# Fitting a minibinder to a bacterial discoidin domain-containing protein

The target, a bacterial discoidin domain-containing protein: MAQTTGGMPRSGFKVEVSTNGSDWTDISGAAATVAPSGGDQLTGEQNTADGSAPVVVGSNKVGARTLEVNCLYTETAGEPWKIVSNRYNGAVKTIYLRYSPAGGGQGSQRFVCARNDDTAIAVPIVNCLPPEVDAGSGDPAMFTFSVLTPKLKEETIA

The starting design, a minibinder of 85 residues: GSSEEEEEKEEKLIEYLFKAVERKLKKLKGVDKIEVVVWKDYDYDDYVIYVNFKAKDIKKIKKKITKIAEKVKKEFEEYLEEQQQ

The site includes a target strand running from A53 to V57, rich in valine and flanked by loops bearing D50 and S59. The target also presents helical R87 and Y88, a loop through A91, V92 and K93, and another through R115 and N116.

All structures and changes in binding described here are computed, and none is measured. Each candidate is made from the best design so far, called the parent, and compared with it. Edits always refer to binder residues.

## 1. S2L and E15A

Both edits make the first helix less polar, replacing a serine with leucine and a glutamate with alanine. The starting design has no reliable placement on the target, so neither old residue has known contacts. If these edits go ahead, the parent is expected to be roughly matched as a binder. The candidate's position is just as uncertain, and neither edit is kept.

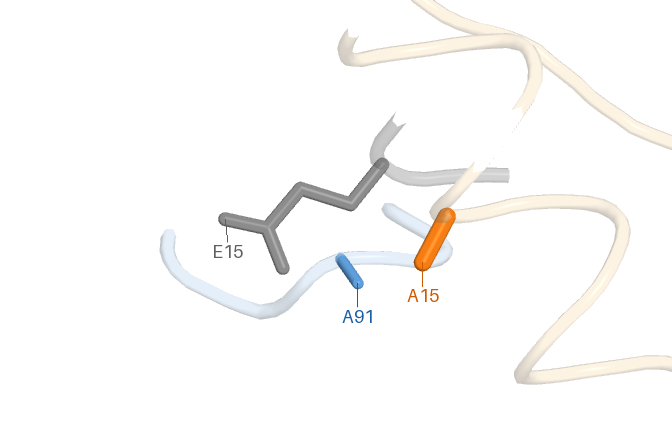
E15A is shown near target A91, with the old side chain gray, the new one orange and the target blue. These views use one predicted model apiece and draw its polar contacts as dashes; some don't hold up in repeat predictions, and the text doesn't count them.

## 2. D46P and F53M

An aspartate and a phenylalanine in the second strand, neither with an assignable partner, become proline and methionine. Incorporating the pair is predicted to reduce affinity, and the parent stands. No dependable complex emerges. Proline removes a backbone NH and methionine gives up an aromatic ring, so either could unsettle the strand.

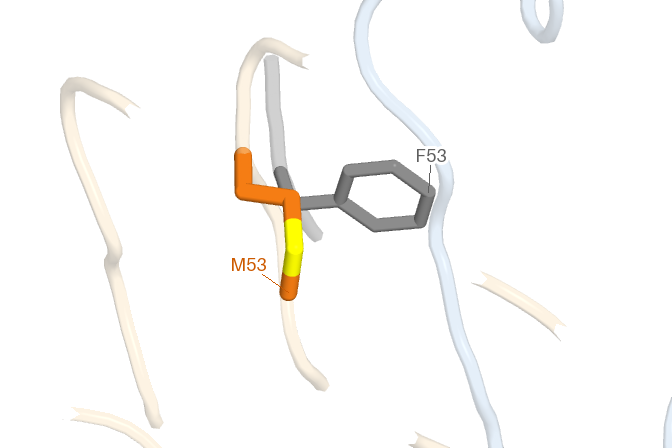
F53M is shown with the old binder laid onto the new pose and no target residue near enough to draw.

## 3. N52A

This edit removes an amide from the second strand, at a position whose contacts are unresolved. Introduced into this binder, N52A is a roughly neutral change for predicted binding and is not retained. The binder still finds no settled position, which suggests that this asparagine is not the sole obstacle.

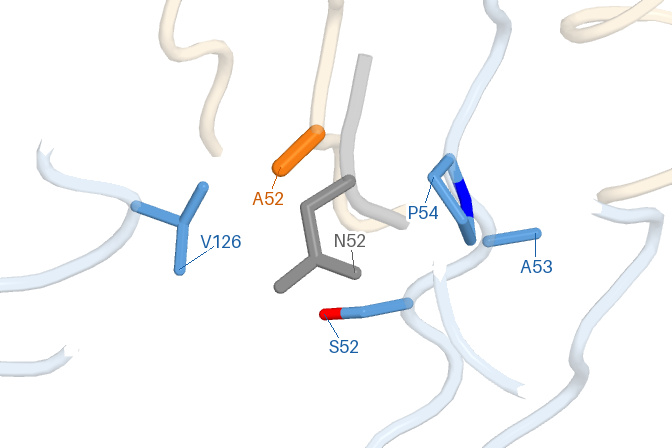
N52A is shown with target S52, A53, P54 and V126.

## 4. W39L and K62F

Leucine replaces a tryptophan in the first strand, and phenylalanine replaces a lysine in the second helix. Neither old residue can be located against the target. The computed result is a binder likely on par with the parent, which stays. Without a trustworthy complex, two small effects cannot be told from two that cancel.

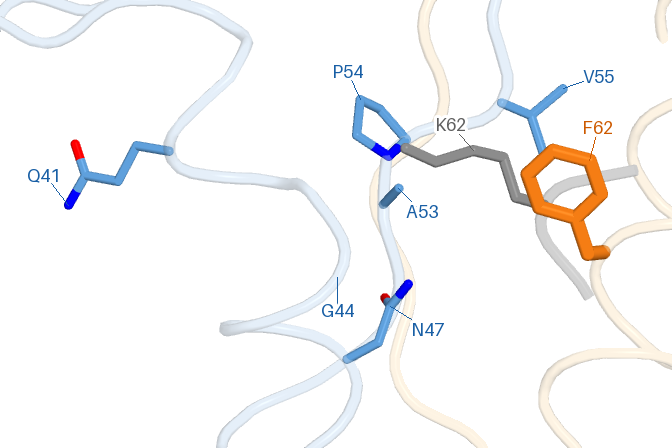
K62F is shown with target residues including G44, N47 and V55.

## 5. Y44W

A loop tyrosine with no established partner becomes the larger tryptophan. Y44W leaves the modelled hold on the target about as it was and is set aside. Placement remains uncertain, so extra aromatic surface here seems insufficient to anchor the binder.

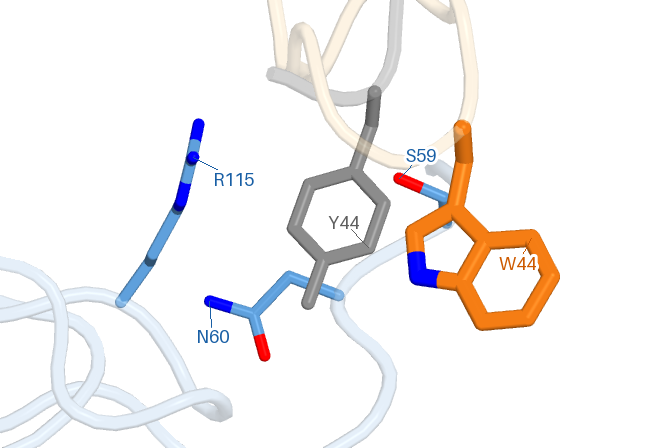
Y44W is shown with target S59, N60 and R115.

## 6. A69R and E70N

These neighbors in the second helix, both without defined contacts, gain a long cationic side chain and lose an anionic one. If the edits go ahead, the parent is predicted to be the better binder, so it remains. The candidate offers no reliable contacts to explain this. Added bulk, altered charge and asparagine's low helix propensity are all possible causes.

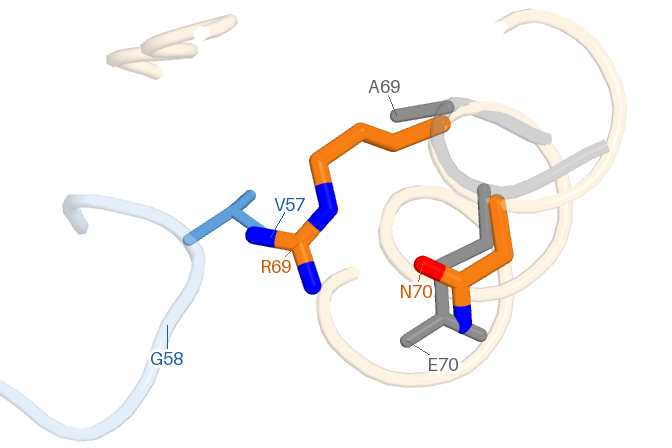
A69R and E70N are shown with target V57 and G58, the old binder laid onto the new pose.

## 7. I49W

An isoleucine in the second strand, its partners undetermined, becomes tryptophan. Incorporating I49W is expected to lower affinity, and the edit is dropped. The complex is still unresolved. Isoleucine branches at its β-carbon, which favors an extended backbone, and the bulky indole may suit this strand less well.

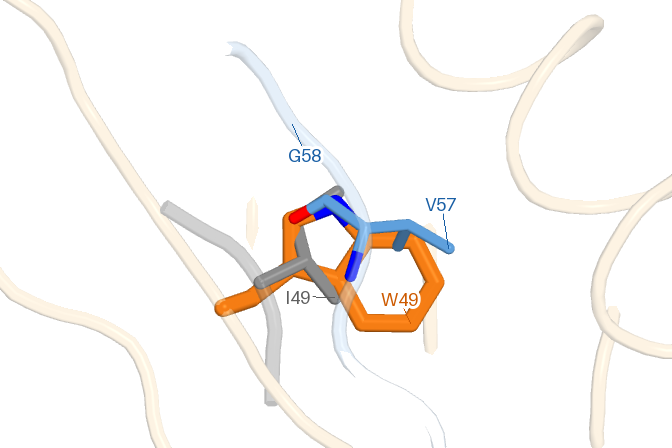
I49W is shown with target V57 and G58, the old binder laid onto the new pose.

## 8. E35D

This edit shortens an acidic side chain in the first strand by one methylene. The old glutamate has no assignable contact. Introduced into this binder, E35D is a large improvement for predicted binding, and the candidate becomes the parent.

The binder now takes a definite position, yet D35 only grazes target Y88. So light a contact does not explain the gain. Since the charge is unchanged, the shorter side chain may act through shape, perhaps letting the binder's sheet settle against the target.

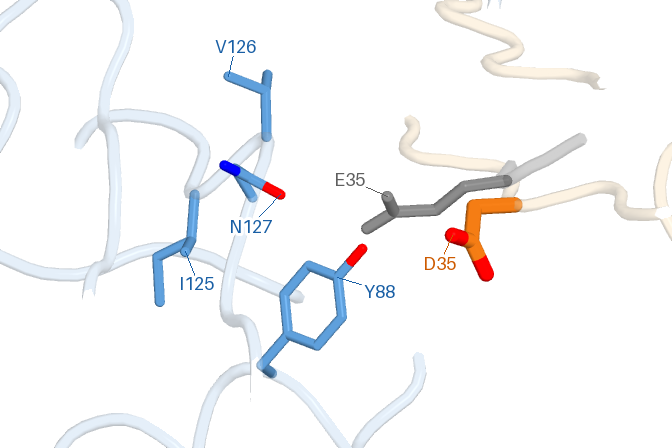
E35D is shown with target Y88, I125, V126 and N127.

## 9. E15A and I58V

In the parent, E15 of the first helix rests against target A91, and I58 of the second helix brushes target A53. Both side chains are trimmed. The computed result is a binder likely tighter than the parent, and both edits are carried forward.

A15 lightly touches target A91 and V92, while V58 keeps the faint contact with target A53. Removing a carboxylate from beside a nonpolar patch could lower the cost of shedding water. Neither edit is isolated, however, and the earlier candidate containing E15A had no defined interface on which to test it.

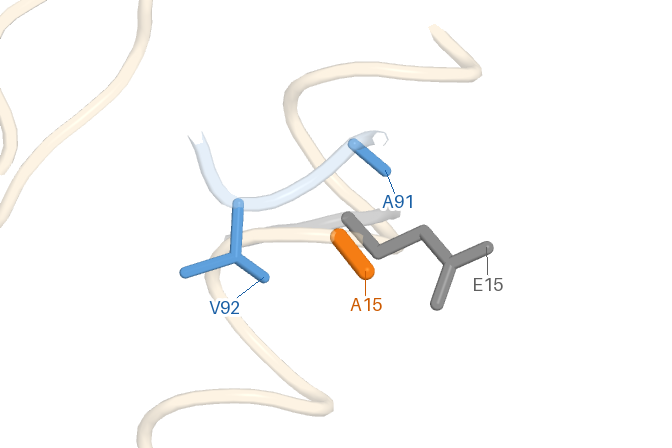
E15A is shown with target A91 and V92.

## 10. I49L

Binder I49 pairs with target V57 through a hydrogen bond between their backbones. Leucine has the same atoms but branches one carbon farther out. I49L leaves the predicted hold on the target far looser, and the parent is kept.

The candidate no longer has a dependable placement. Although the bond belongs to the backbone, the side chain may set the geometry that allows it. Like tryptophan, leucine lacks a β-branch.

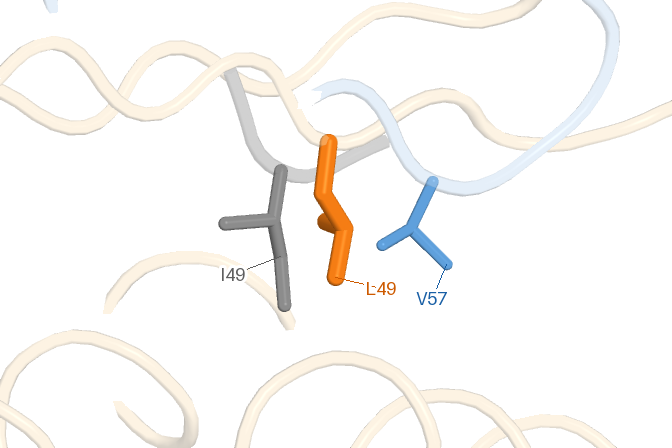
I49L is shown with target V57.

## 11. E7I and Y44N

Isoleucine replaces E7, which just reaches target Y96 from the first helix. Asparagine replaces loop residue Y44, which lies against target V62. If these edits go ahead, the parent is expected to be outperformed as a binder, and the candidate takes its place.

I7 remains in marginal contact with target Y96, while N44 sits against target S59. Elsewhere, binder E11 gains a salt bridge to target R87. A small amide may suit the serine's polar surroundings, and removing a charge one helical turn from E11 may help that residue reorient. The credit belongs to the pair.

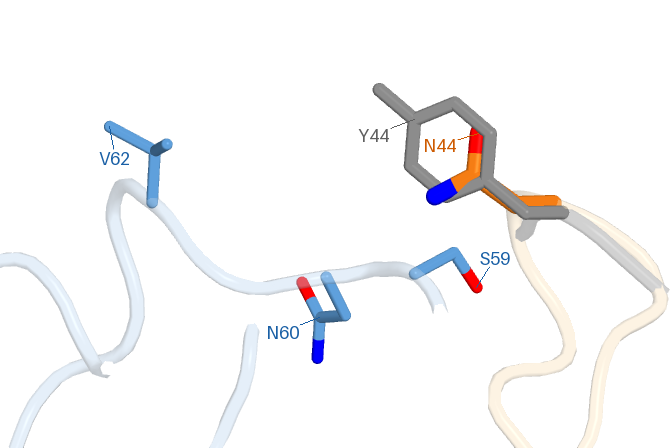
Y44N is shown with target S59, N60 and V62.

## 12. F18Y and Y42H

F18 in the first helix contacts target A91 and K93, and loop residue Y42 contacts target R115 and I121. Each receives a different aromatic ring. Incorporating both edits is predicted to leave affinity essentially unaltered, and they are not kept.

The new rings retain the same partners, suggesting that a flat surface matters more than its exact polarity. Binder N44 gains a hydrogen bond to target S59, but binder D46 and K62 lose their packing against target S59 and V55, respectively. These changes may offset one another.

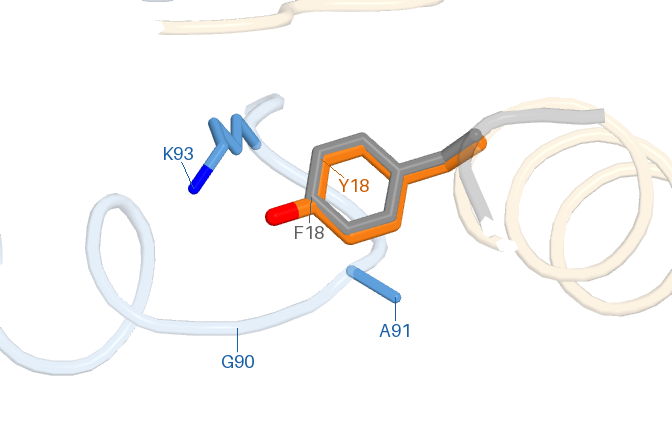
F18Y is shown with target G90, A91 and K93.

## 13. K40L and I49L

Leucine enters both strands, replacing K40, which has no persistent target contact, and I49, the backbone partner of target V57. Introduced into this binder, the pair is a large setback for predicted binding and is discarded.

The binder's position becomes uncertain again. I49L alone did the same to an earlier parent, so it could account for the loss. K40L evidently provides no rescue, though its own effect is unknown.

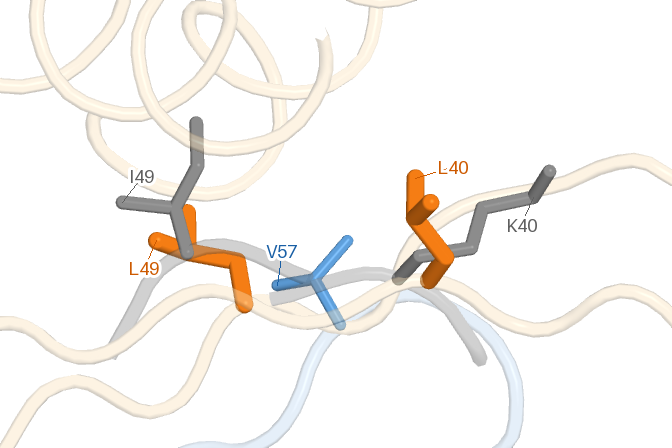
I49L and K40L are shown with target V57.

## 14. Y50L

From the second strand, Y50 covers target P54, V56 and V126. Leucine is smaller and purely aliphatic. The computed result is a binder likely level with the parent, so tyrosine stays.

L50 keeps only the contact with target V126, and binder D46 loses its packing against target S59. The ring's wider reach appears dispensable, perhaps because leucine still buries enough nonpolar surface.

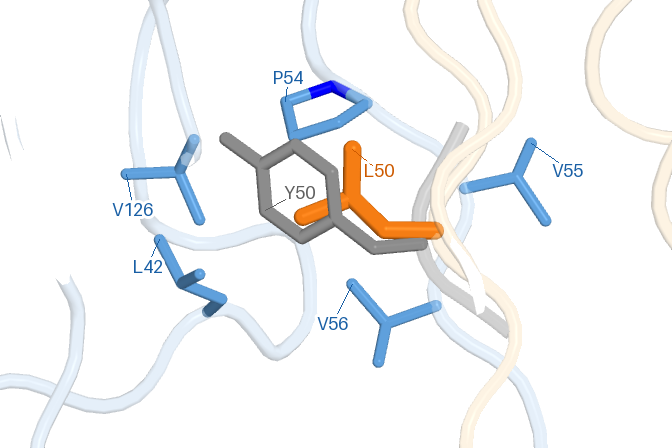
Y50L is shown with target residues including P54, V56 and V126.

## 15. V37A and D43P

Alanine replaces V37, which leans on target K93 from the first strand. Proline replaces loop residue D43, which lies against target R115 and N116 and hydrogen-bonds to the latter's backbone. The edits leave the modelled hold on the target much looser, and neither is adopted.

No credible placement survives. Alanine gives up packing surface and strand preference, while proline removes the carboxylate and constrains the loop. Either edit, or both, could be responsible.

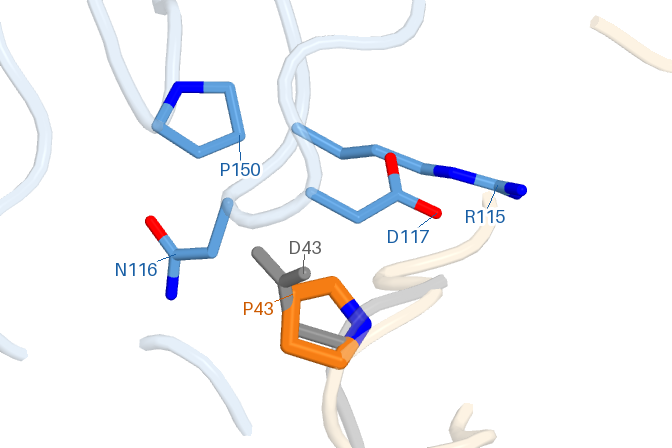
D43P is shown with target R115, N116, D117 and P150, the candidate laid onto the parent's pose.

## 16. I49L

Here leucine is the only edit to the current parent, whose I49 shares a backbone hydrogen bond with target V57. If it goes ahead, the parent is predicted to be by far the better binder, so isoleucine remains.

This time the complex is defined and the hydrogen bond persists. Binder V37 and Y50 even gain contacts with target P124 and L148, respectively. The contacts therefore do not explain the loss. Poorer strand preference or poorer packing within the binder would fit every substitution tried at this position.

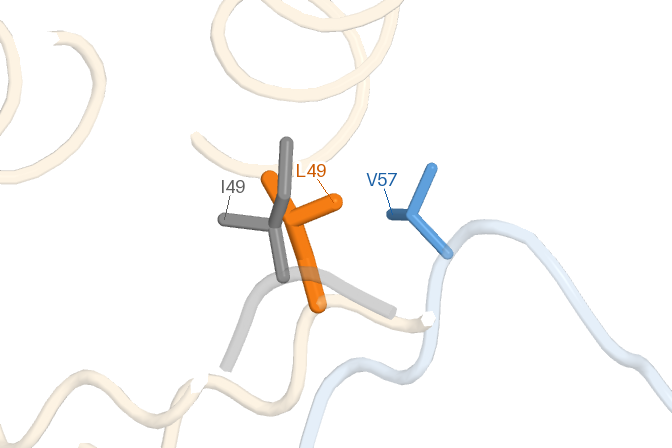
I49L is shown beside target V57.

## 17. D43E and K54R

Both edits preserve charge while lengthening a side chain. D43 contacts target R115 and N116, with a hydrogen bond to the latter's backbone. K54, in the second strand, forms a salt bridge with target D50 and rests on target S52. Incorporating the pair is expected to reduce affinity sharply, and the parent stands.

E43 merely skims target N116, and R54 lies against target G51. Both the hydrogen bond and the salt bridge are gone. These polar contacts appear to depend on reach and geometry as well as charge, although their separate costs are unknown.

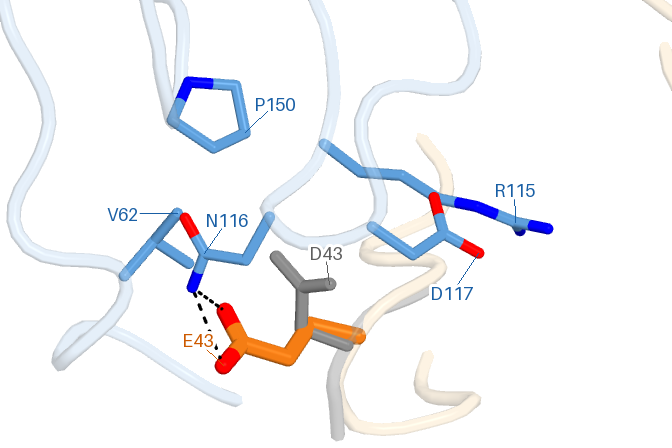
D43E is shown with target residues including R115, N116 and D117.

## 18. I14M and A15G

In the first helix, I14 presses against target V92, and A15 lightly touches target A91 and V92. They become methionine and glycine. Introduced into this binder, the edits are a setback for predicted binding and are not retained.

Both positions keep their partners, so the contacts offer no explanation. Glycine may destabilize the helix, or flexible methionine may cost more to hold in place.

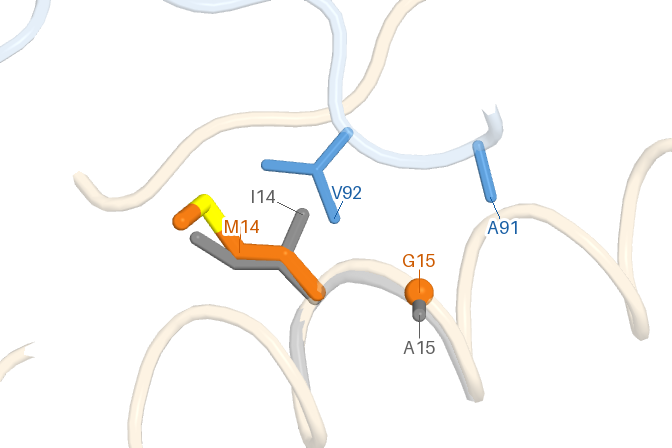
I14M and A15G are shown with target A91 and V92.

## The resulting design

The best design overall is candidate 11, which carries E7I, E15A, E35D, Y44N and I58V. It is predicted to bind far better than the starting design, through a confidently modelled interface.

Its sequence: GSSEEEIEKEEKLIAYLFKAVERKLKKLKGVDKIDVVVWKDYDNDDYVIYVNFKAKDVKKIKKKITKIAEKVKKEFEEYLEEQQQ

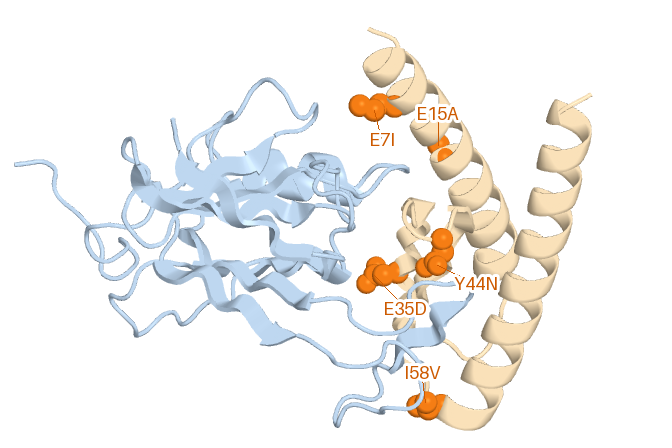
The whole final complex is shown with the target pale blue, the binder pale orange and the side chains that differ from the start as orange spheres.

## What this target wants from a binder

The predictions favor a binder that pairs a strand with the target's own. Binder I49, V51 and F53 form backbone hydrogen bonds with target V57, V55 and A53, respectively. The second helix covers the same stretch, with binder K62 and I65 against target V55, and binder A69 and E70 against target V57. Single edits give the clearest preferences: β-branched isoleucine at binder position 49, and aspartate over glutamate at 35, despite its scant contact. Position 50 accepts tyrosine or leucine.

Around this core, the models favor polar side chains of suitable reach: binder D43 for the backbone of target N116, binder K54 for target D50, and binder E11 for target R87. The binder's short D41, N44 and D46 gather around target S59. Nonpolar packing comes from binder I14 on target V92, with a small alanine next door at 15, from binder V37 on target K93, and from binder W39 on target P124 and L148. The rings at binder positions 18 and 42 tolerate a joint aromatic exchange.

The predictions argue against leucine or tryptophan at binder position 49. With less certainty, because the edits came in pairs, they also discourage proline at 43 or 46, longer side chains at 43 and 54, glycine at 15, and arginine and asparagine at 69 and 70. Preserving a residue's charge or size does not ensure that predicted binding is preserved at this site.